Researcher: The target is a PqqD family peptide modification chaperone from Intrasporangium, possibly a single domain of it: MSGYGATTVVRLGPVVDVLTTDQGTVALVERQVGHQVVRVSDLGSVVLELLEAGPATVAQVAARLVEVYGAPPDSDAVEATAKALGDMSRTGLISAEKPGAQRP

The starting antibody Fv, numbered sequentially along each chain, is: VH: QVQLKESGPGLVAPSQSLSITCTVSGFSLTDYSVSWIRQPPGKGLEWLGVIHFFGNPNYNSAFLSRLSISKDNSKSQVFLKMNSLQTDDTAIYYCVRALFPMLVVWGAGTTVTVSS VL: DVLMTQTPLSLPVSLGDQASISCRSSQSLQYSPNINYLEWYLQKPGQSPQLLIYKASKRASGVPDRFSGSGSGTDFTLKINRVEAEDLGLYYCFQSLKFPYTFGGGTKLEIK

A model of the two together, with the target as the first chain:
């Protein structure tokens, strides 16, 4: 379980560049020291594209993924999306915005 | 080395069913969608449908009543089945790996002729 | 369904000419202000189609810079700056915004 709920807001992580070839997609992610190349799944690239326009809730990401890929057959789309986003967060591709004093 | 290879029957009689197998390598069917596209002789490309990595298909509405797309993830195979063939179903049939939204790696195609 | 109309159907050229192919869609292909789900494919004689342009204007990996795409909404253009012999074949536009995805009717680029 990722710990993300449907209303959790996610945004792009420190992604410097994204390269897509016939072999797939990779992203260059900024680390505390240097950069790391991270493989991006086809699902992950749809998420990154959505978040280029700004932060989104897990529910909004799930809706986009269902539009592109259809509903997952044996799980809730929001739960499956939250798990995928948790995986992407661990590689630095995205991050969750913490609840708190946020400016509009 | 992402590759897709179609294997079909070549010649099929009218009113019979078509089965084509697409065998894939260099990627997992649990990570990518595969589309089916055909090209009748001397004519343009026609999108038939897609099977998504979750296993849910979407079909061109013109074929909805007679087209079925399925897969076996463990065998790296995608299947196209089409019922009630007519002579205008004669075409080259392609399977294509999608990198949404792109149709990036195409199989070489397999020719299916529908004739008595 | 989204209808894709390509013009011209046949485009005879001399090598070195600039070529221009139009694609119009019956519905907007704009997903967001900077994203249109419109692609261009080339099918060379005897070959499978290959991607040239995606998101209306982005060249696929390995595609020469003489190819460029432009347009937004319902009106799109593929341009070839200086046609070479390997550019001859059938060009298709393709929309990937709404199911069912649909191709244009094709444009044959051929020598005069």
């Amino acid at each position: 379980m990722s710990g993300y709920g449907a209303t959790t807001v996610v945004r792009l992580g420190p992604v410097v560049d994204v390269l897509t070839t016939d072999q797939g997609t990779v992203a260059l992610v900024e680390r505390q020291v240097g950069h790391q190349v991270v493989r991006v799944s086809d699902l992950g690239s749809v998420v990154l594209e959505l978040l280029e326009a700004g932060p989104a809730t897990v529910a909004q990401v799930a809706a986009r993924l269902v539009e592109v890929y259809g509903a997952p057959p044996d799980s809730d789309a929001v739960e499956a999306t939250a798990k995928a986003l948790g995986d992407m967060s661990r590689t630095g591709l995205i991050s969750a915005e913490k609840p708190g004093a946020q400016r509009p | 080395q992402v590759q897709l290879k179609e294997s079909g029957p070549g010649l099929v009689a009218p009113s019979q069913s078509l089965s084509i197998t697409c065998t894939v390598s260099g990627f997992s069917l649990t990570d990518y969608s595969v589309s089916w596209i055909r090209q009748p002789p001397g004519k343009g490309l026609e999108w038939l449908g897609v099977i998504h990595f979750f296993g849910n298909p979407n079909y061109n509405s013109a074929f909805l009543s007679r087209l079925s797309i399925s897969k076996d993830n463990s065998k790296s195979q995608v299947f196209l089945k089409m019922n009630s063939l007519q002579t205008d179903d004669t075409a080259i049939y392609y399977c294509v790996r999608a990198l949404f939204p792109m149709l990036v790696v195409w199989g070489a195609g397999t020719t299916v002729t529908v004739s008595s | 369904d989204v209808l894709m109309t390509q013009t011209p159907l046949s485009l005879p050229v001399s090598l070195g000419d600039q070529a221009s192919i139009s694609c119009r869609s019956s519905q907007s292909l704009q997903y967001s202000p900077n994203i249109n789900y419109l692609e261009w494919y080339l099918q060379k004689p005897g070959q499978s189609p290959q991607l040239l342009i995606y998101k209306a204007s982005k060249r696929a990996s390995g595609v020469p810079d003489r190819f460029s795409g432009s347009g937004s909404g319902t009106d799109f253009t593929l341009k070839i700056n200086r046609v070479e012999a390997e550019d001859l074949g059938l060009y298709y536009c393709f929309q990937s915004l709404k199911f069912p995805y649909t191709f244009g009717g094709g444009t044959k680029l051929e020598i005069k």

Modeller: All structures and changes in binding here come from prediction, not measurement.

Researcher: Should light Y37W be considered a downgrade from the starting design?

Modeller: Yes, a large predicted downgrade. Light Y37, in CDR-L1, hydrogen bonds to the target's helical residues E49 and R64. Tryptophan only rests against E49, and light Y31 also loses its bond to R64. Despite new contacts elsewhere, the tyrosine hydroxyl seems hard to replace between these charges.

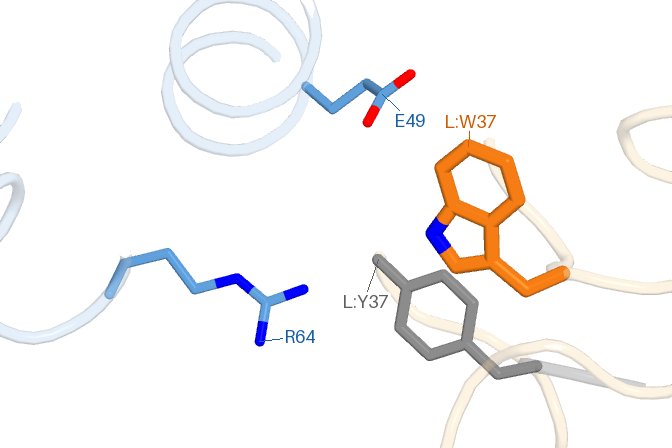
Light Y37W beside target E49 and R64, with the old side chain gray, the new one orange and target residues blue. Dashes in these pictures mark polar contacts in a single prediction; the description keeps to bonds found in a majority of the models.

Researcher: With light Y37S/K55N, is binding tightened or loosened?

Modeller: Greatly loosened, by the look of the prediction, which finds no reliable pose. In the parent, light K55 in CDR-L2 forms a salt bridge with target E49. Asparagine lacks that charge, and serine is probably too short to replace light Y37's bonds. Either loss could be responsible.

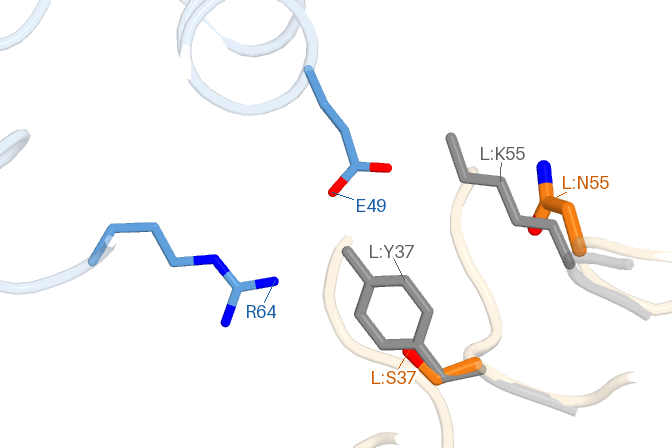
Light Y37S/K55N laid onto the parent's pose, near target E49 and R64.

Researcher: Is heavy S33A/V105N with light S61Y likely to hurt the interaction?

Modeller: No, it is predicted to help, and this design becomes the parent. Light S61 in CDR-L2 touches target T21, while tyrosine covers both L19 and T21 on that strand. Heavy N105 in CDR-H3 replaces valine's packing on target D22 with a hydrogen bond to its backbone. Heavy S33A gives up a faint CDR-H1 contact with target Y69. The gain can't be assigned to one swap.

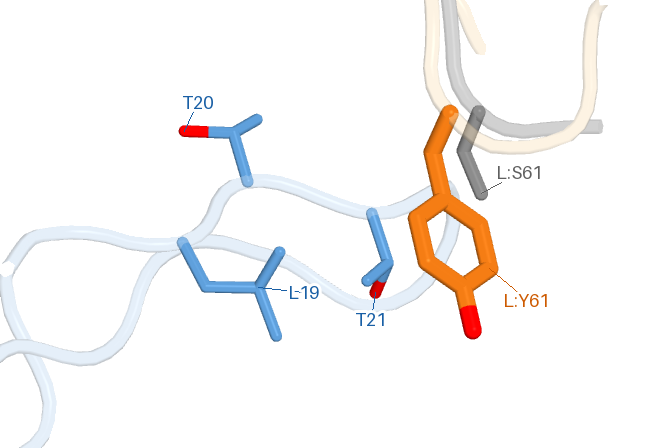
Light S61Y beside target L19, T20 and T21.

Researcher: How does heavy N56R with light Y37R change affinity?

Modeller: It probably lowers it sharply, as the model can't place the antibody with confidence. In the parent, heavy N56 in CDR-H2 hydrogen bonds to the backbone of target Y69. Arginine may be too long there, and at light 37 it would bring a positive charge close to target R64.

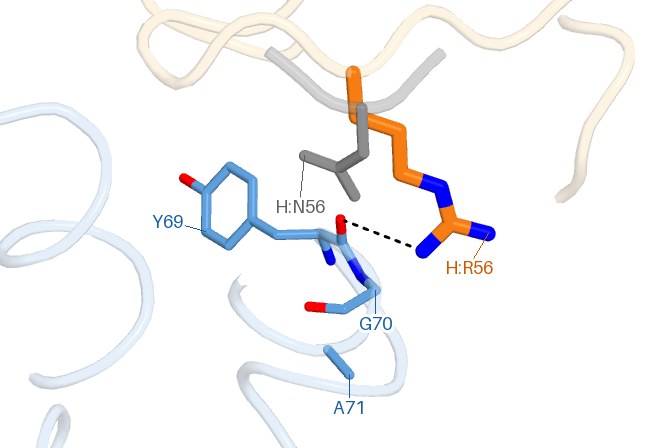
Heavy N56R near target Y69, G70 and A71.

Researcher: Heavy F54R with light Y31D would impair recognition. True?

Modeller: True, predicted recognition is badly impaired, with no dependable pose. Heavy F54 in CDR-H2 lies on the target's A71, P72 and P73 loop. Light Y31 in CDR-L1 both leans on target R64 and hydrogen bonds to it. Aspartate might look a natural partner for that arginine, but it has less reach and no ring. Which swap does the harm is unclear.

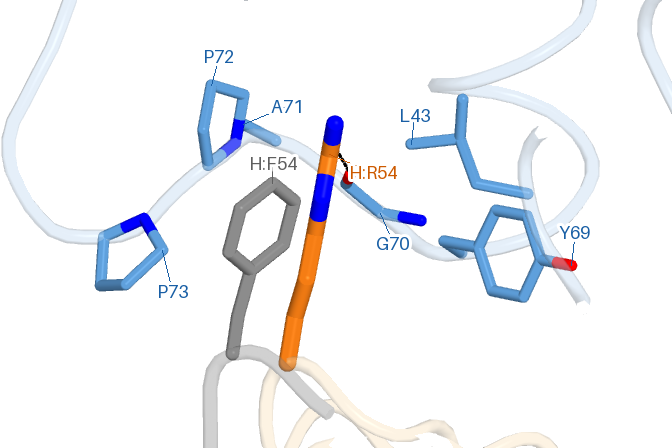
Heavy F54R near target L43 and the stretch from Y69 to P73.

Researcher: Is heavy F54W/F100I with light K55Y a downgrade from the parent?

Modeller: Yes, a severe one in the prediction, and the pose is uncertain. The parent's heavy F100, in CDR-H3, packs against target V46 and V68 while its backbone bonds to D42. This design removes that ring, drops the charge facing target E49 and adds bulk beside the target's prolines, so there are several suspects.

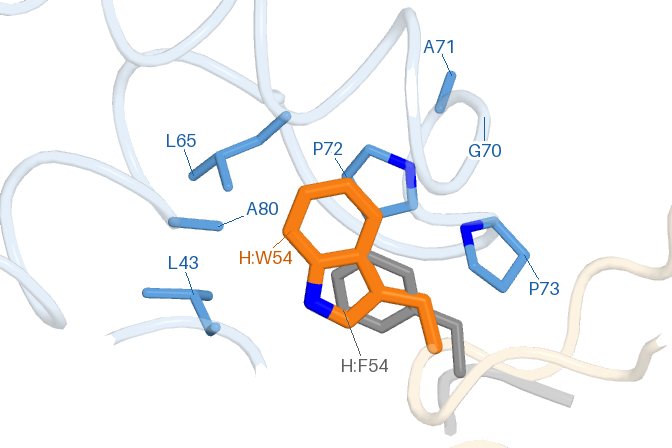
Heavy F54W near target L43, A71, P72 and P73.

Researcher: Does heavy A98Q/F100L with light Y61S tighten or loosen binding?

Modeller: It looks much looser in the model. Heavy L100 keeps phenylalanine's partners, heavy Q98 in CDR-H3 only grazes target D42 as alanine does, and light S61 lets go of target L19. Leucine may fill the space less well, but the contacts don't explain so large a drop.

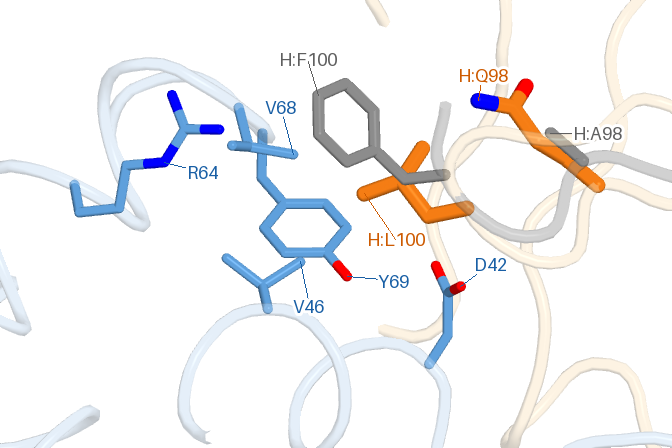
Heavy F100L/A98Q near target D42, V46, R64, V68 and Y69.

Researcher: Would heavy F53T/L99R hurt the interaction?

Modeller: Yes, it likely hurts predicted binding. Heavy F53 in CDR-H2 sits against target L43 and Y69, and threonine holds neither. Heavy L99 in CDR-H3 brushes target T20, T21, G24 and D42. Arginine settles against G24 without finding a salt bridge, and heavy Y32 and V104 lose contacts too.

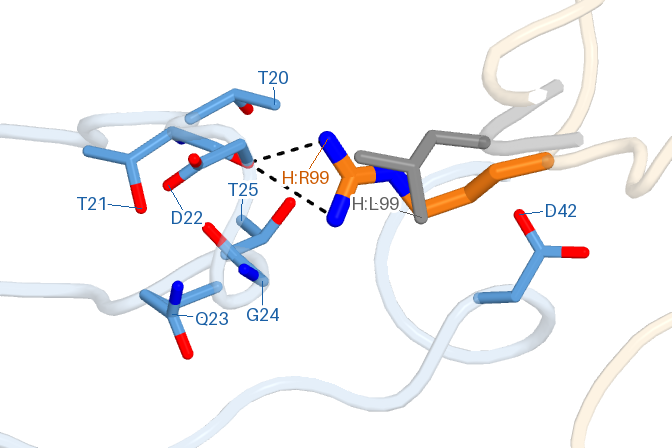
Heavy L99R near target T20 through T25 and D42.

Researcher: What does heavy F53T/N105Y do to affinity?

Modeller: It probably lowers it a lot, according to the prediction. Heavy Y105 keeps the bond to target D22's backbone, packs on that residue and adds a hydrogen bond to Q23. Yet heavy T53 again leaves target L43 and Y69. That shared loss may outweigh the new contacts, though neither design isolates it.

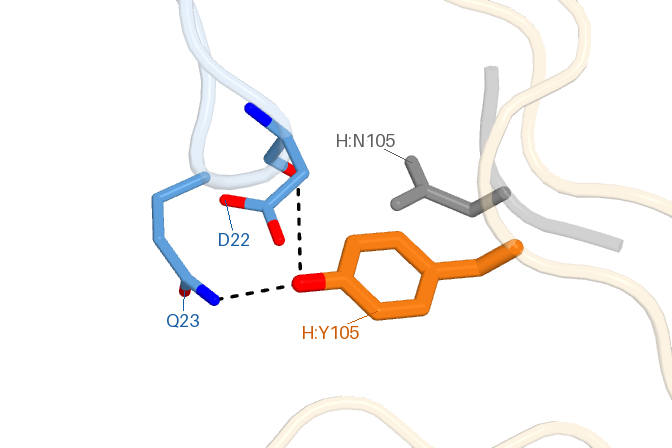
Heavy N105Y beside target D22 and Q23.

Researcher: Heavy F53P with light Y61S would impair recognition. True?

Modeller: Not true; predicted recognition stays about steady, and the parent is kept. Heavy P53 loses target L43 but, unlike threonine, still touches Y69, which may be the more useful contact. Light S61 keeps target T21 and loses L19. Neither aromatic ring appears essential here.

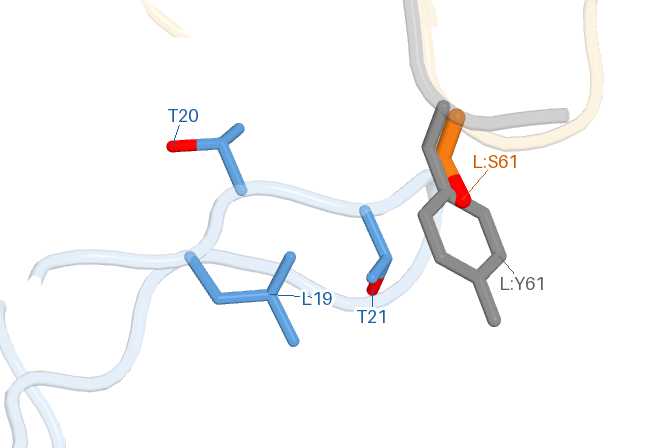
Light Y61S beside target L19, T20 and T21.

Researcher: Does heavy F100I alone count as a downgrade?

Modeller: Yes, the model makes it a large downgrade. Isoleucine keeps the backbone bond to target D42 and packs there, but loses V46 and V68. Light Y31's bond to target R64 goes as well. Together with the leucine design, this suggests that the helical patch needs phenylalanine's size and flat shape as well as its hydrophobicity.

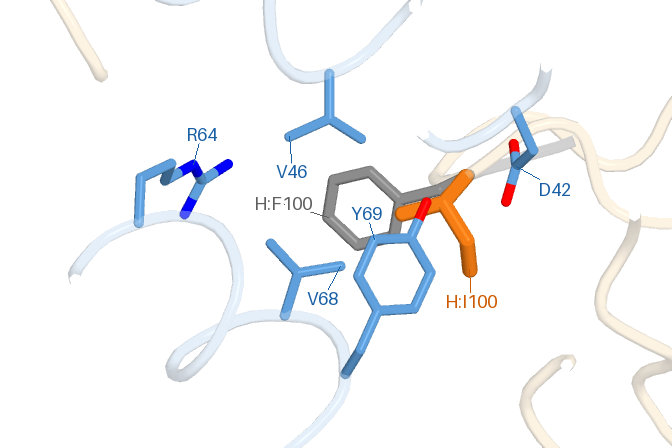
Heavy F100I near target D42, V46, R64, V68 and Y69.

Researcher: With heavy H52W/F54M and light Y31E, is binding tighter or looser?

Modeller: Far looser, going by the prediction, and no convincing pose emerges. Heavy H52 in CDR-H2 rests on target Y69 in the parent, where tryptophan may crowd it. Methionine replaces the ring on the target's prolines. An acid facing target R64 again features in a poor design, though never on its own.

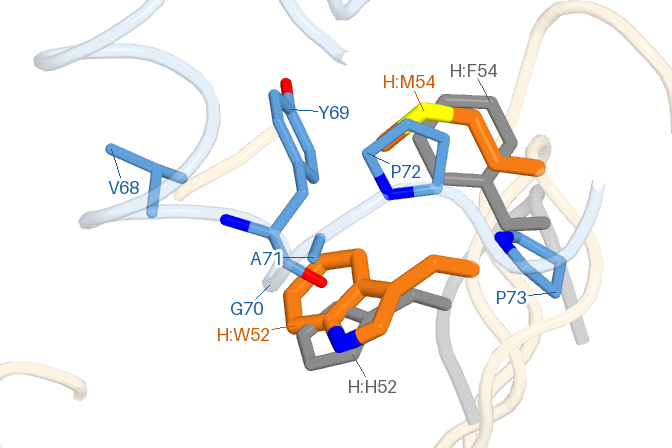
Heavy F54M/H52W near target V68 through P73.

Researcher: Is heavy A33S/A98R likely to harm the interaction?

Modeller: No, it should actually improve predicted binding, and it becomes the parent. Heavy A98 hardly reaches target D42, whereas arginine forms a salt bridge with it. The restored heavy S33 just skims target D42 and Y69. The charge pair is the likelier cause, since neutral glutamine makes no such link, but the two swaps arrive together.

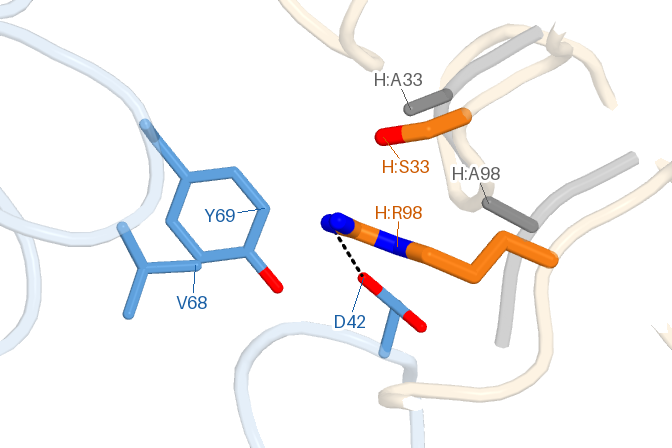
Heavy A98R/A33S near target D42, V68 and Y69.

Researcher: How does light Y31M/I35L affect affinity?

Modeller: It probably leaves the computed affinity about unchanged, so the parent stays. Light M31 lies against target R64 without tyrosine's hydrogen bond, and light L35 in CDR-L1 touches target E49 as isoleucine does. Packing along the arginine may therefore matter more than that bond.

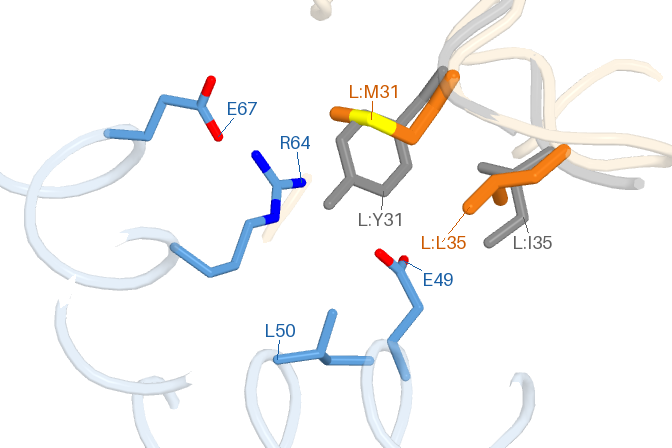
Light Y31M/I35L near target E49, L50, R64 and E67.

Researcher: Heavy F54N would impair recognition. True?

Modeller: Not true; recognition is predicted to improve, making this the parent. Phenylalanine here touches target Y69, P72 and P73, and asparagine only P73. However, heavy D31 gains a backbone-to-backbone hydrogen bond with target D42, and heavy N56 regains its bond to the backbone of target Y69. A smaller side chain may let the neighbouring loops seat better. That would fit the poor designs with arginine, tryptophan and methionine here, although those carry other swaps.

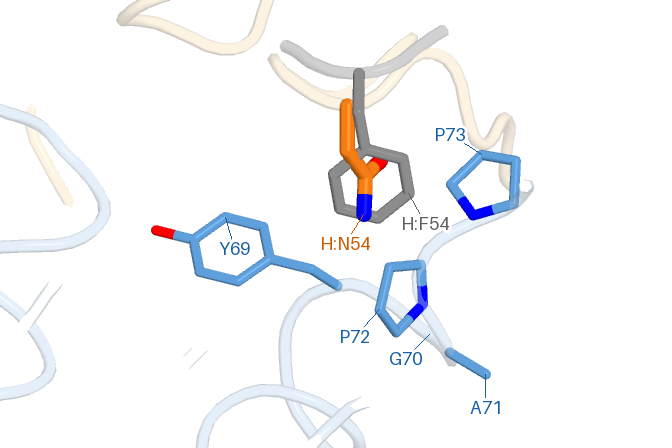
Heavy F54N near target Y69 through P73.

Researcher: Should heavy L99T/N105V be considered a downgrade?

Modeller: No, a predicted upgrade, and it is carried forward. Heavy 99 moves from target T20 and G24 to T25. The restored heavy V105 packs against target Q23 in place of asparagine's bond to the D22 backbone. Meanwhile, the backbones of heavy V2 and F100 gain bonds to target Q23 and S45, respectively, and heavy Y32 meets target V40. The pair seems to improve the fit around CDR-H3.

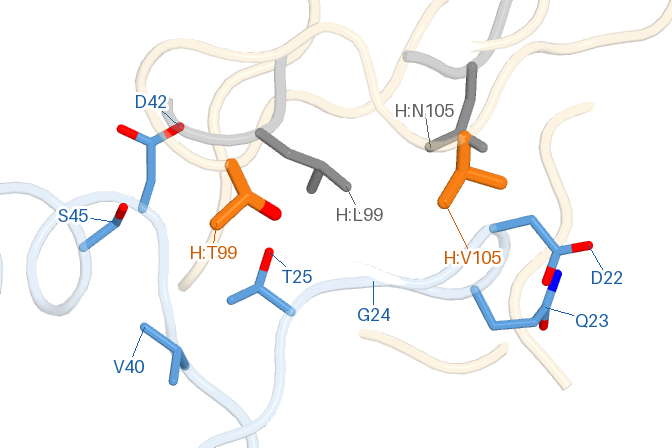
Heavy L99T/N105V near target D22 through T25, V40, D42 and S45.

Researcher: Is binding tightened or loosened by heavy V104L with light A60Q?

Modeller: Loosened, by the look of the model. Light A60 in CDR-L2 is only just in touch with target T20, and glutamine bonds to that residue's backbone. But heavy V104 in CDR-H3 packs against target T20 and G24, where leucine makes only glancing contact near T20. Heavy V2 and Y32 also lose their bonds to target Q23 and V40. The added bulk may disturb a close fit.

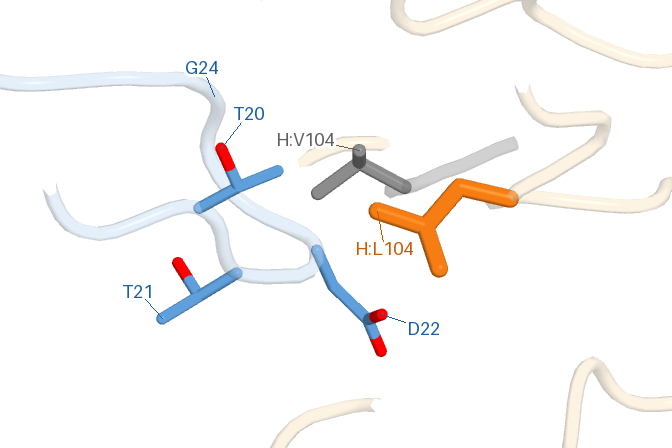
Heavy V104L near target T20, T21, D22 and G24.

Researcher: Which design is best overall?

Modeller: The one carrying heavy F54N/A98R/L99T and light S61Y. It is predicted to bind far better than the start, with a confidently modelled interface. Its sequence is: VH: QVQLKESGPGLVAPSQSLSITCTVSGFSLTDYSVSWIRQPPGKGLEWLGVIHFNGNPNYNSAFLSRLSISKDNSKSQVFLKMNSLQTDDTAIYYCVRRTFPMLVVWGAGTTVTVSS VL: DVLMTQTPLSLPVSLGDQASISCRSSQSLQYSPNINYLEWYLQKPGQSPQLLIYKASKRAYGVPDRFSGSGSGTDFTLKINRVEAEDLGLYYCFQSLKFPYTFGGGTKLEIK

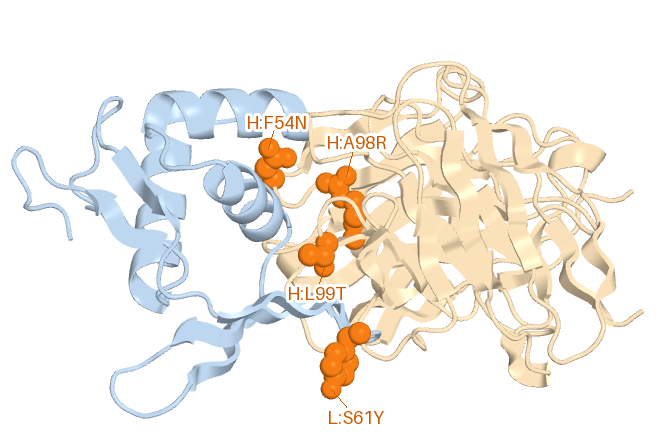
The final complex, with the target pale blue, the binder pale orange and side chains that differ from the start as orange spheres.

Researcher: What does this target want from a binder?

Modeller: The predictions favor phenylalanine at heavy 100 against target V46 and V68, and tyrosine at light 37 bridging target E49 and R64. Even related side chains fare badly at these positions. They also favor positive charges facing the target's acids, with heavy R98 at D42 and light K55 at E49, though neither is tested alone.

Around target Y69 and the proline loop, they favor keeping contact through heavy 52 and 53, with compact asparagines at heavy 54 and 56. Along target L19 to T25, small branched residues suit heavy 99, 104 and 105, while light 61 takes tyrosine or serine. Light 31 tolerates tyrosine or methionine against target R64.

On less direct evidence, they disfavor acids at light 31, threonine at heavy 53 and extra bulk at heavy 52, 54, 56 or 104. An added hydrogen bond is no sure gain when it comes with lost contacts nearby.